# Antibody Fv designs against a papain fold toxin domain

The target is a papain fold toxin domain-containing protein from Pseudomonadota.

Target sequence: MANSISNVRALAFSVTRKFGLNKCYECAIELRQVLSAAGKKGCILRLKTKGGRGYIVMKDSRFKLPFPTQGDEAIANTGQHFGVYVDGFVFDNVHREGIARGGWLDTFDCDVHSFELTEQDPF

Starting Fv, with heavy (H:) and light (L:) chains each numbered sequentially: VH: EVQLVESGGGLVQPGGSLRLSCAASGFTLSSYIMHWVRQAPGKGLEWVASIYALVGDTSYADSVKGRFTISADTSKNTAYLQMNSLRAEDTAVYYCARLLSERESGLGDYFDYWGQGTLVTVSS VL: DIQMTQSPSSLSASVGDRVTITCRASQSIYSGLAWYQQKPGKAPKLLIYSASTLQSGVPSRFSGSRSGTDFTLTISSLQPEDFATYYCQQGSSYPLTFGQGTKVEIK

In silico complex, binder last:
């Protein structure tokens, strides 16, 4: 009988590893379906920029700030990014094995340095 | 120490079937995502299928979906590719490959170990 | 599906030359790219993953870089054992896809 977070992480990874950068919503939808079918409870988290050009990047101390106006350096071009919150962790196509919820928002940046976080689509 | 050994290739007529084996040693197969990648003679590489035996997850390229089945027997530390309804365009060397650990790879799936390959020839 | 366009298809070079091979992704893959070396009759060998990370045991004359969706493999001083075919591979999205290959030949 496997540890519940270890099982969730492995199952989530089987989904998240398949979705490229522009497929974060599709990733979240499939994650929700797969995790719900496995009896897990959670929700989708939506991250939305509070204005600006709608590019979301991974925060990295080696990047020069402010970052970037070009979409090829972004993980999202729509001003939105999606993850799935379950068992204290958030899984998405860029945190494929999950990150603790408290740190998830802090991994992202945008040109206005501000996000709106919404919980939606509970399961 | 890590080894992948493919077997089961050969000559088969169109419409026929073959089962390829990938015997793994030096690691626990079910802890890794295993893949089949093929290379037609004189051509480039094409991903075929993957399996994550720990959770029962499989994926297939569109060109083989419905005809090929990837599976694993964890007690034998072996992955399999059942190939049915074979066509001439399935002629290739078939490689078994192991996914590089995600913790070290960042945002991508890459192959750190490959077997030597097994040739499948589909011809009348 | 993400197409990987690799160039050139082949090149001729002398021992000691600096060799550059490029690969372009049809859409953003961030750093989700690997480079492989394949010699005739052998399986591919991983050289570089995550665009620029050198695999263990690979000589330091090999390097990788990224600019947007353009990726470069560089061999700083070509050695006799480096004559082979090189492939890029995007690992970001399924189906996983490869460039068509670059054959590096002795001049």

All structures and effects on binding described here are computational predictions, not measurements.

## Design 1: H:Arg103 and L:Tyr30

The first design changes H:arginine 103 to tyrosine and L:tyrosine 30 to lysine. H:Arg103, in CDR-H3, grazes target Glu97, while L:Tyr30, in CDR-L1, rests against Leu21 and Phe63 (unprefixed residues belong to the target).

The pair is predicted to destabilize the complex severely, and no reliable pose emerges. Lysine may suit the hydrophobic patch poorly, but either substitution could be responsible.

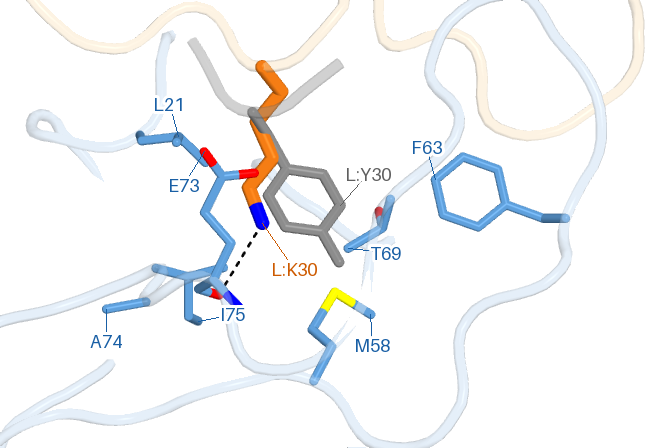
L:tyrosine 30 to lysine near target Leu21, Phe63 and Glu73, with the old side chain gray, the new one orange and target residues blue. Here and below, any dashes link polar atoms that lie close in one sampled model; the text follows the consensus of the predictions, so the two can differ.

## Design 2: H:Ile33

Here the substitution is H:isoleucine 33 to lysine. The CDR-H1 isoleucine packs against Phe13 and Arg17 on a target helix.

Strong destabilization is predicted, with the binding mode left uncertain. Lysine probably forfeits nonpolar packing while bringing a positive charge close to Arg17.

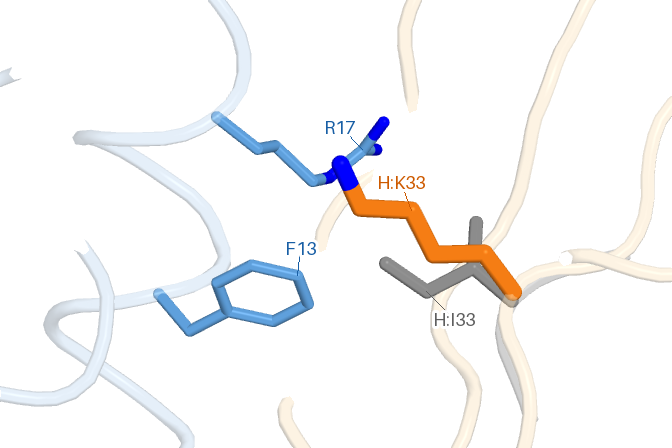
H:isoleucine 33 to lysine, superposed on the working design's pose, with target Phe13 and Arg17.

## Design 3: L:Ser92 and L:Ser93

Two CDR-L3 neighbors change, L:serine 92 to arginine and L:serine 93 to tyrosine. The backbone of L:Ser92 hydrogen-bonds to Arg96, and L:Ser93 lies at the edge of Lys18 and Gly20.

Together they are predicted to destabilize the complex greatly. No dependable contacts can be assigned, though repulsion between the new arginine and Arg96 is a plausible contributor.

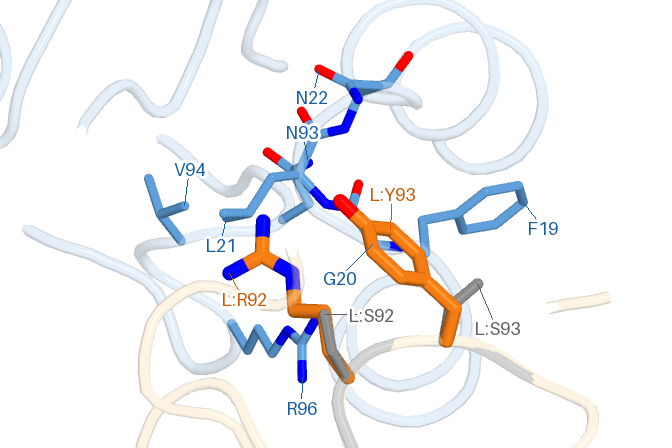
L:serine 92 to arginine and L:serine 93 to tyrosine, superposed on the working design's pose, with target Gly20, Leu21 and Arg96.

## Design 4: H:Glu102 and L:Ser93

This design combines H:glutamate 102 to tyrosine with L:serine 93 to glycine. The CDR-H3 glutamate lies against Phe13 and Glu97, whereas the serine only brushes Lys18 and Gly20.

The prediction is a much less stable complex of uncertain geometry. Tyrosine may be too bulky here, or glycine may loosen CDR-L3.

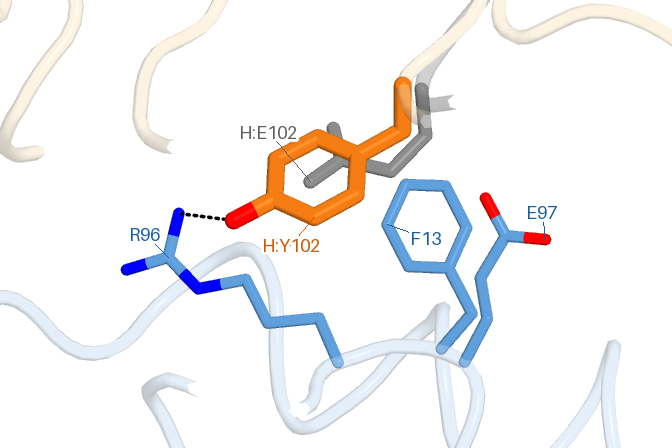
H:glutamate 102 to tyrosine, with target Phe13, Arg96 and Glu97.

## Design 5: H:Tyr52

In CDR-H2, the substitution is H:tyrosine 52 to leucine. The tyrosine covers Ala10 on the target helix.

Leucine is predicted to destabilize the complex sharply and gives no trustworthy pose. A flat ring may fit over the small alanine in a way that a shorter, branched side chain cannot.

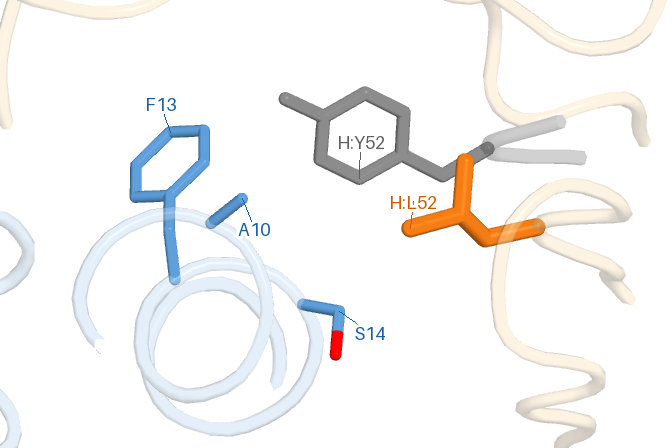
H:tyrosine 52 to leucine, with target Ala10, Phe13 and Ser14.

## Design 6: L:Ser92

The single change is L:serine 92 to leucine, at the residue whose backbone hydrogen-bonds to Arg96.

This substitution is predicted to stabilize the complex and enters the working design. L:Leu92 keeps the backbone bond and adds packing against Leu21. The gain likely comes from covering nonpolar surface with an uncharged side chain, which design 3's arginine would not supply.

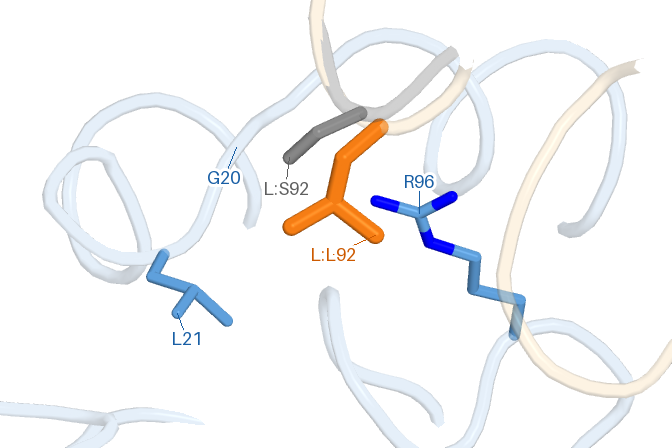
L:serine 92 to leucine, with target Gly20, Leu21 and Arg96.

## Design 7: H:Leu107

Next comes H:leucine 107 to isoleucine in CDR-H3. The leucine sits against Val94 and Arg96 in a target loop.

The isomer is predicted to destabilize the complex and is set aside. H:Ile107 retains Val94 but trades Arg96 for Phe63, while H:Leu99 gains contact with Phe13 and L:Tyr30 with Phe63. These contacts do not readily explain the decline, although branching nearer the backbone may fit less well.

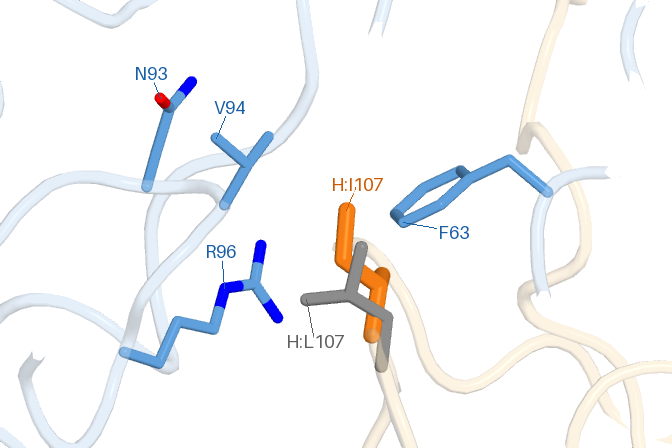
H:leucine 107 to isoleucine, with target Phe63, Val94 and Arg96.

## Design 8: H:Asp57 and H:Glu102

Two acids become aromatic, H:aspartate 57 to phenylalanine and H:glutamate 102 to tyrosine. H:Asp57, in CDR-H2, contacts Ser14 and forms salt bridges with Arg17 and Lys18, while H:Glu102 touches Phe13.

A large loss of stability is predicted, and the pose is unresolved. Phenylalanine cannot form the salt bridges, but H:Tyr102 also appears in design 4 and may contribute.

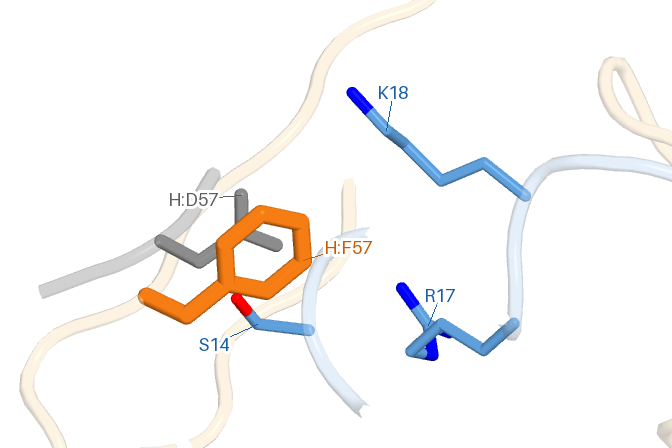
H:aspartate 57 to phenylalanine, with target Ser14, Arg17 and Lys18.

## Design 9: H:His35 and L:Tyr94

The substitutions are H:histidine 35 to glutamate and L:tyrosine 94 to aspartate. H:His35, in CDR-H1, barely reaches Arg17. L:Tyr94, in CDR-L3, hydrogen-bonds to Arg17, packs against it and Lys18, and pairs backbone to backbone with Lys18.

The two acids are predicted to destabilize the complex heavily, leaving no credible pose. Despite the basic residues nearby, partly burying carboxylates may cost more than charge pairing returns.

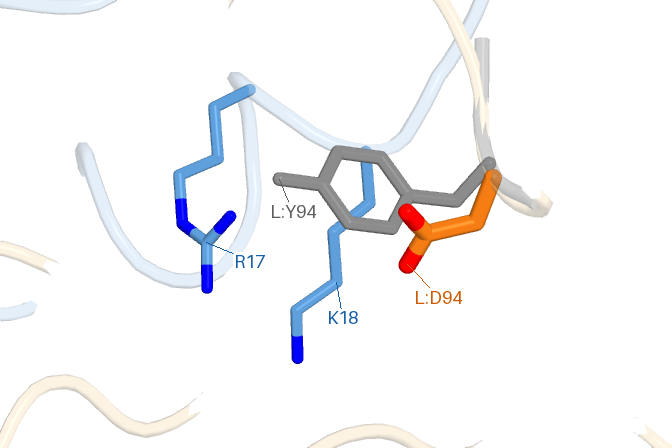
L:tyrosine 94 to aspartate, superposed on the working design's pose, with target Arg17 and Lys18.

## Design 10: H:Ser50 and L:Tyr30

This design pairs H:serine 50 to methionine with L:tyrosine 30 to glutamine. The CDR-H2 serine hydrogen-bonds to Arg17. The tyrosine now contacts Leu21, Glu73 and Ile75 and hydrogen-bonds to the Glu73 backbone.

The complex is predicted to be far less stable, with no clear orientation. Methionine removes the hydroxyl that engages Arg17, and glutamine offers Leu21 less nonpolar surface, so either could matter.

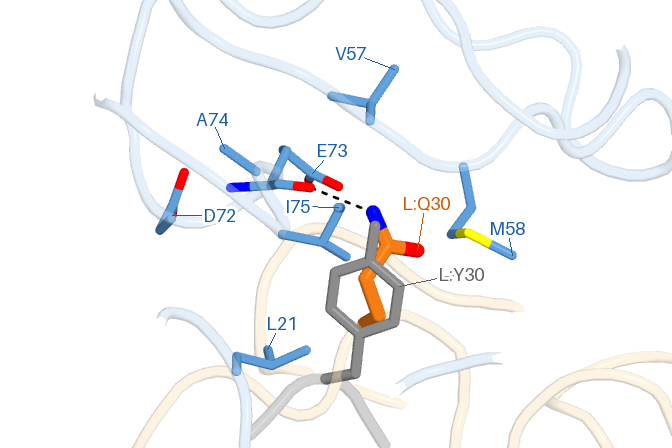
L:tyrosine 30 to glutamine, with target Leu21, Glu73 and Ile75.

## Design 11: H:Ser50

The lone substitution is H:serine 50 to arginine, again at the hydrogen-bond partner of Arg17.

Arginine is predicted to destabilize the complex drastically, and its placement is uncertain. Like methionine, it probably crowds a site suited to a small hydroxyl, and it also sets like charges side by side.

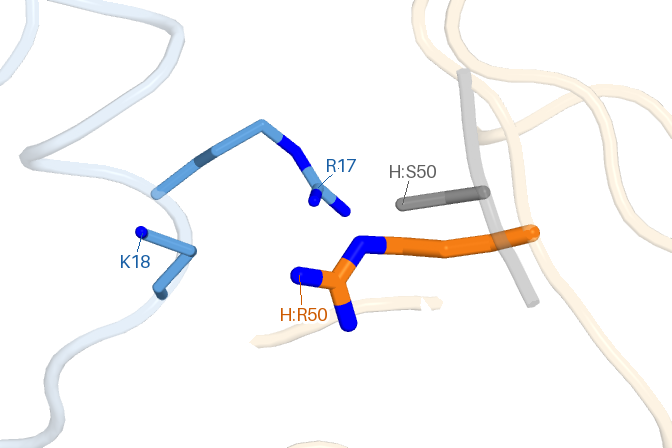
H:serine 50 to arginine, with target Arg17 and Lys18.

## Design 12: H:Val55 and L:Ser93

Here H:valine 55 to isoleucine accompanies L:serine 93 to arginine. The CDR-H2 valine nestles against Ala10 and Leu11, and the serine skims Lys18 and Gly20.

Pronounced destabilization is predicted, without a dependable pose. Arginine may be repelled by nearby target lysines, or isoleucine's extra carbon may crowd the helix.

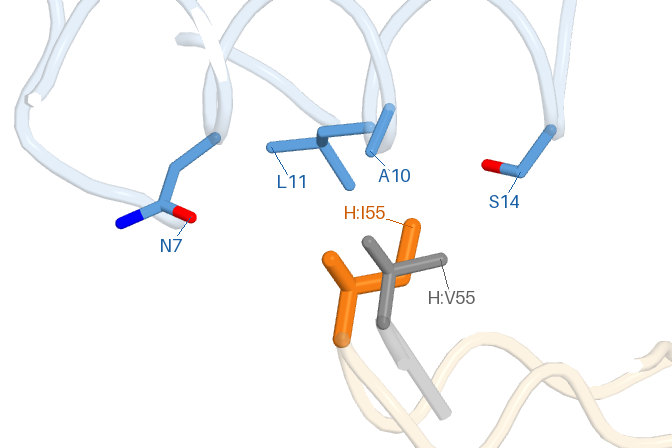
H:valine 55 to isoleucine, with target Ala10, Leu11 and Ser14.

## Design 13: H:Glu102 and L:Tyr94

The changes are H:glutamate 102 to valine and L:tyrosine 94 to glutamine. The glutamate touches Phe13, while the tyrosine engages Arg17 and both the side chain and backbone of Lys18.

Predicted stability is essentially unchanged, so the working design stays as it is. H:Val102 contacts Phe13 and Glu97. L:Gln94 gives up Arg17 but keeps both Lys18 interactions, and L:Ser93 gains a hydrogen bond to the Gly20 backbone. The ring thus appears dispensable, though opposing effects could be cancelling.

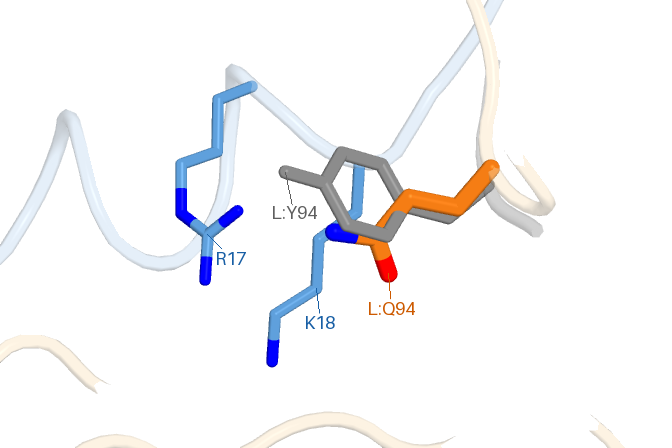
L:tyrosine 94 to glutamine, with target Arg17 and Lys18.

## Design 14: H:Asp57 and L:Tyr30

This design makes the substitutions H:aspartate 57 to tryptophan and L:tyrosine 30 to arginine. The aspartate touches Ser14 and bridges Arg17 and Lys18, and the tyrosine contacts Leu21, Glu73 and Ile75.

The combination is predicted to destabilize the complex severely and yields no reliable structure. It repeats two suspected liabilities, lost salt bridges at H:57 and a polar side chain beside Leu21, without separating them.

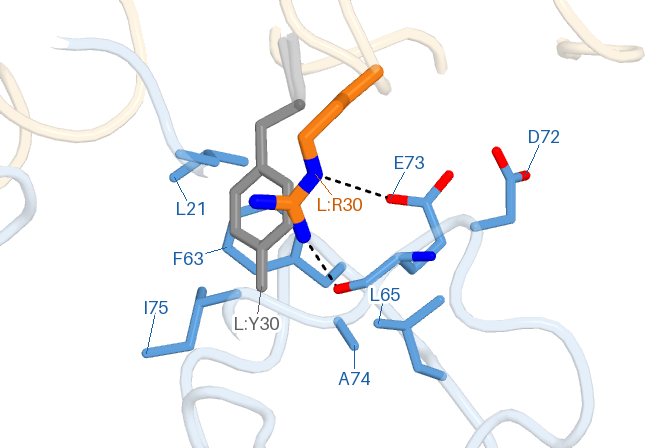
L:tyrosine 30 to arginine, with target Leu21, Glu73 and Ile75.

## Design 15: H:Thr58 and L:Ser93

The pair is H:threonine 58 to arginine, in CDR-H2, and L:serine 93 to glutamate. Both original residues lightly touch Lys18, and the serine also borders Gly20.

A more stable complex is predicted, and both substitutions join the working design. H:Arg58 remains peripheral, whereas L:Glu93 packs against Gly20 and Lys23 and forms a salt bridge with Lys23. That charge pair, unavailable to tyrosine, glycine or arginine, is a plausible explanation, although neither substitution is tested alone.

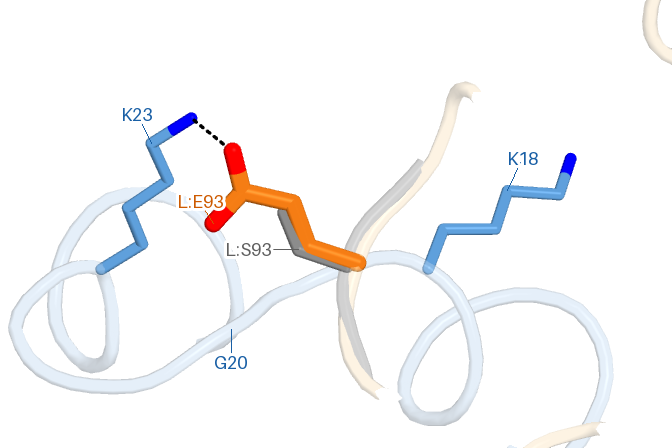
L:serine 93 to glutamate, with target Lys18, Gly20 and Lys23.

## Design 16: L:Tyr30 and L:Tyr94

Two tyrosines are replaced, L:tyrosine 30 to leucine and L:tyrosine 94 to glutamine. L:Tyr30 now lies against Leu21, Met58 and Ile75, while L:Tyr94 still engages Arg17 and Lys18.

The substitutions are predicted to stabilize the complex, and both are carried forward. L:Leu30 packs against Leu21 and Glu73, and L:Gln94 keeps the Lys18 interactions but releases Arg17. L:Glu93 gains a hydrogen bond to the Gly20 backbone, while H:Ser59 loses its bond to Lys18 and L:Leu92 its contact with Gly20. Unlike lysine, glutamine or arginine, leucine keeps L:30 hydrophobic, which may suit Leu21, but the credit cannot be divided.

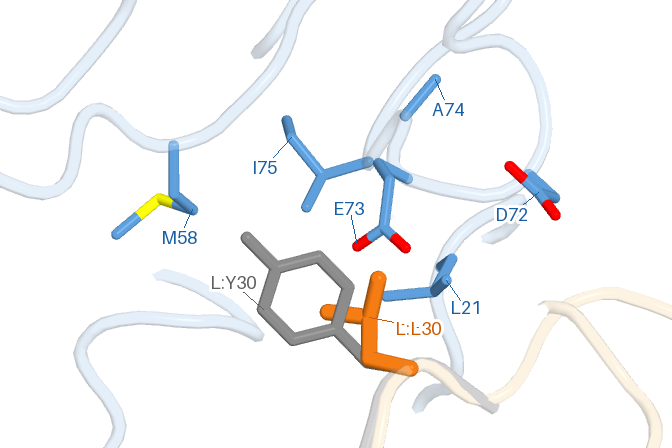
L:tyrosine 30 to leucine, with target Leu21, Met58, Glu73 and Ile75.

## Design 17: H:Leu54 and L:Ser28

This design combines H:leucine 54 to histidine with L:serine 28 to tryptophan. The CDR-H2 leucine grazes Met1 and Ala10, and the CDR-L1 serine contacts Asp72 and hydrogen-bonds to its backbone.

Destabilization is predicted, and neither substitution is kept. H:His54 only brushes Asn7 and Ala10, and L:Leu92 regains Gly20. L:Trp28 still contacts Asp72 but lacks the hydrogen bond, which may account for part of the decline.

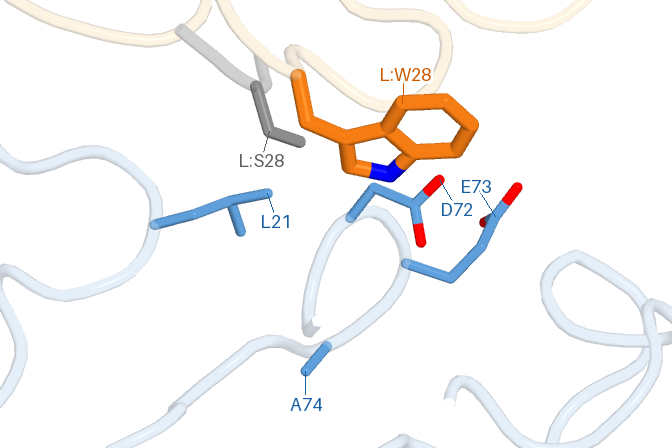
L:serine 28 to tryptophan, with target Leu21, Asp72 and Glu73.

## The best design and the target's preferences

Design 16 is the best overall, carrying H:Arg58, L:Leu30, L:Leu92, L:Glu93 and L:Gln94. Its complex is confidently modelled and predicted to be far more stable than the starting one.

Final sequence: VH: EVQLVESGGGLVQPGGSLRLSCAASGFTLSSYIMHWVRQAPGKGLEWVASIYALVGDRSYADSVKGRFTISADTSKNTAYLQMNSLRAEDTAVYYCARLLSERESGLGDYFDYWGQGTLVTVSS VL: DIQMTQSPSSLSASVGDRVTITCRASQSILSGLAWYQQKPGKAPKLLIYSASTLQSGVPSRFSGSRSGTDFTLTISSLQPEDFATYYCQQGLEQPLTFGQGTKVEIK

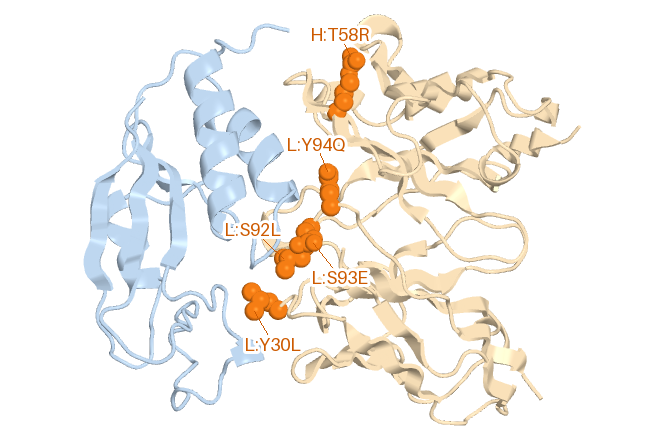
The final complex, with the target pale blue, the binder pale orange and side chains that differ from the start as orange spheres.

Along the target helix, the predictions favor keeping close packing: H:Ile33 and H:Leu99 on Phe13, the H:Tyr52 ring on Ala10 and Ser14, and H:Val55 on Ala10 and Leu11. Arg17 is met by the small hydroxyl of H:Ser50 and by H:Asp57 and H:Asp109, with H:Asp57 also pairing with Lys18.

At the adjoining loop, they favor leucines at L:30 and L:92 against Leu21, an acid at L:93 facing Lys23, and a neutral residue at L:94 that preserves the backbone bond to Lys18. Around the rim, H:Leu107 covers Val94 and Arg96, H:Arg103 pairs with Glu97, L:Ser28 bonds to the Asp72 backbone, and framework L:Arg66 pairs with Glu73.

The predictions most directly disfavor positive charge at H:33 or H:50, leucine in place of the H:52 ring, and isoleucine at H:107. Paired substitutions also suggest, less firmly, avoiding aromatics at H:57 and H:102, strongly polar side chains at L:30, and arginine at L:92 or L:93.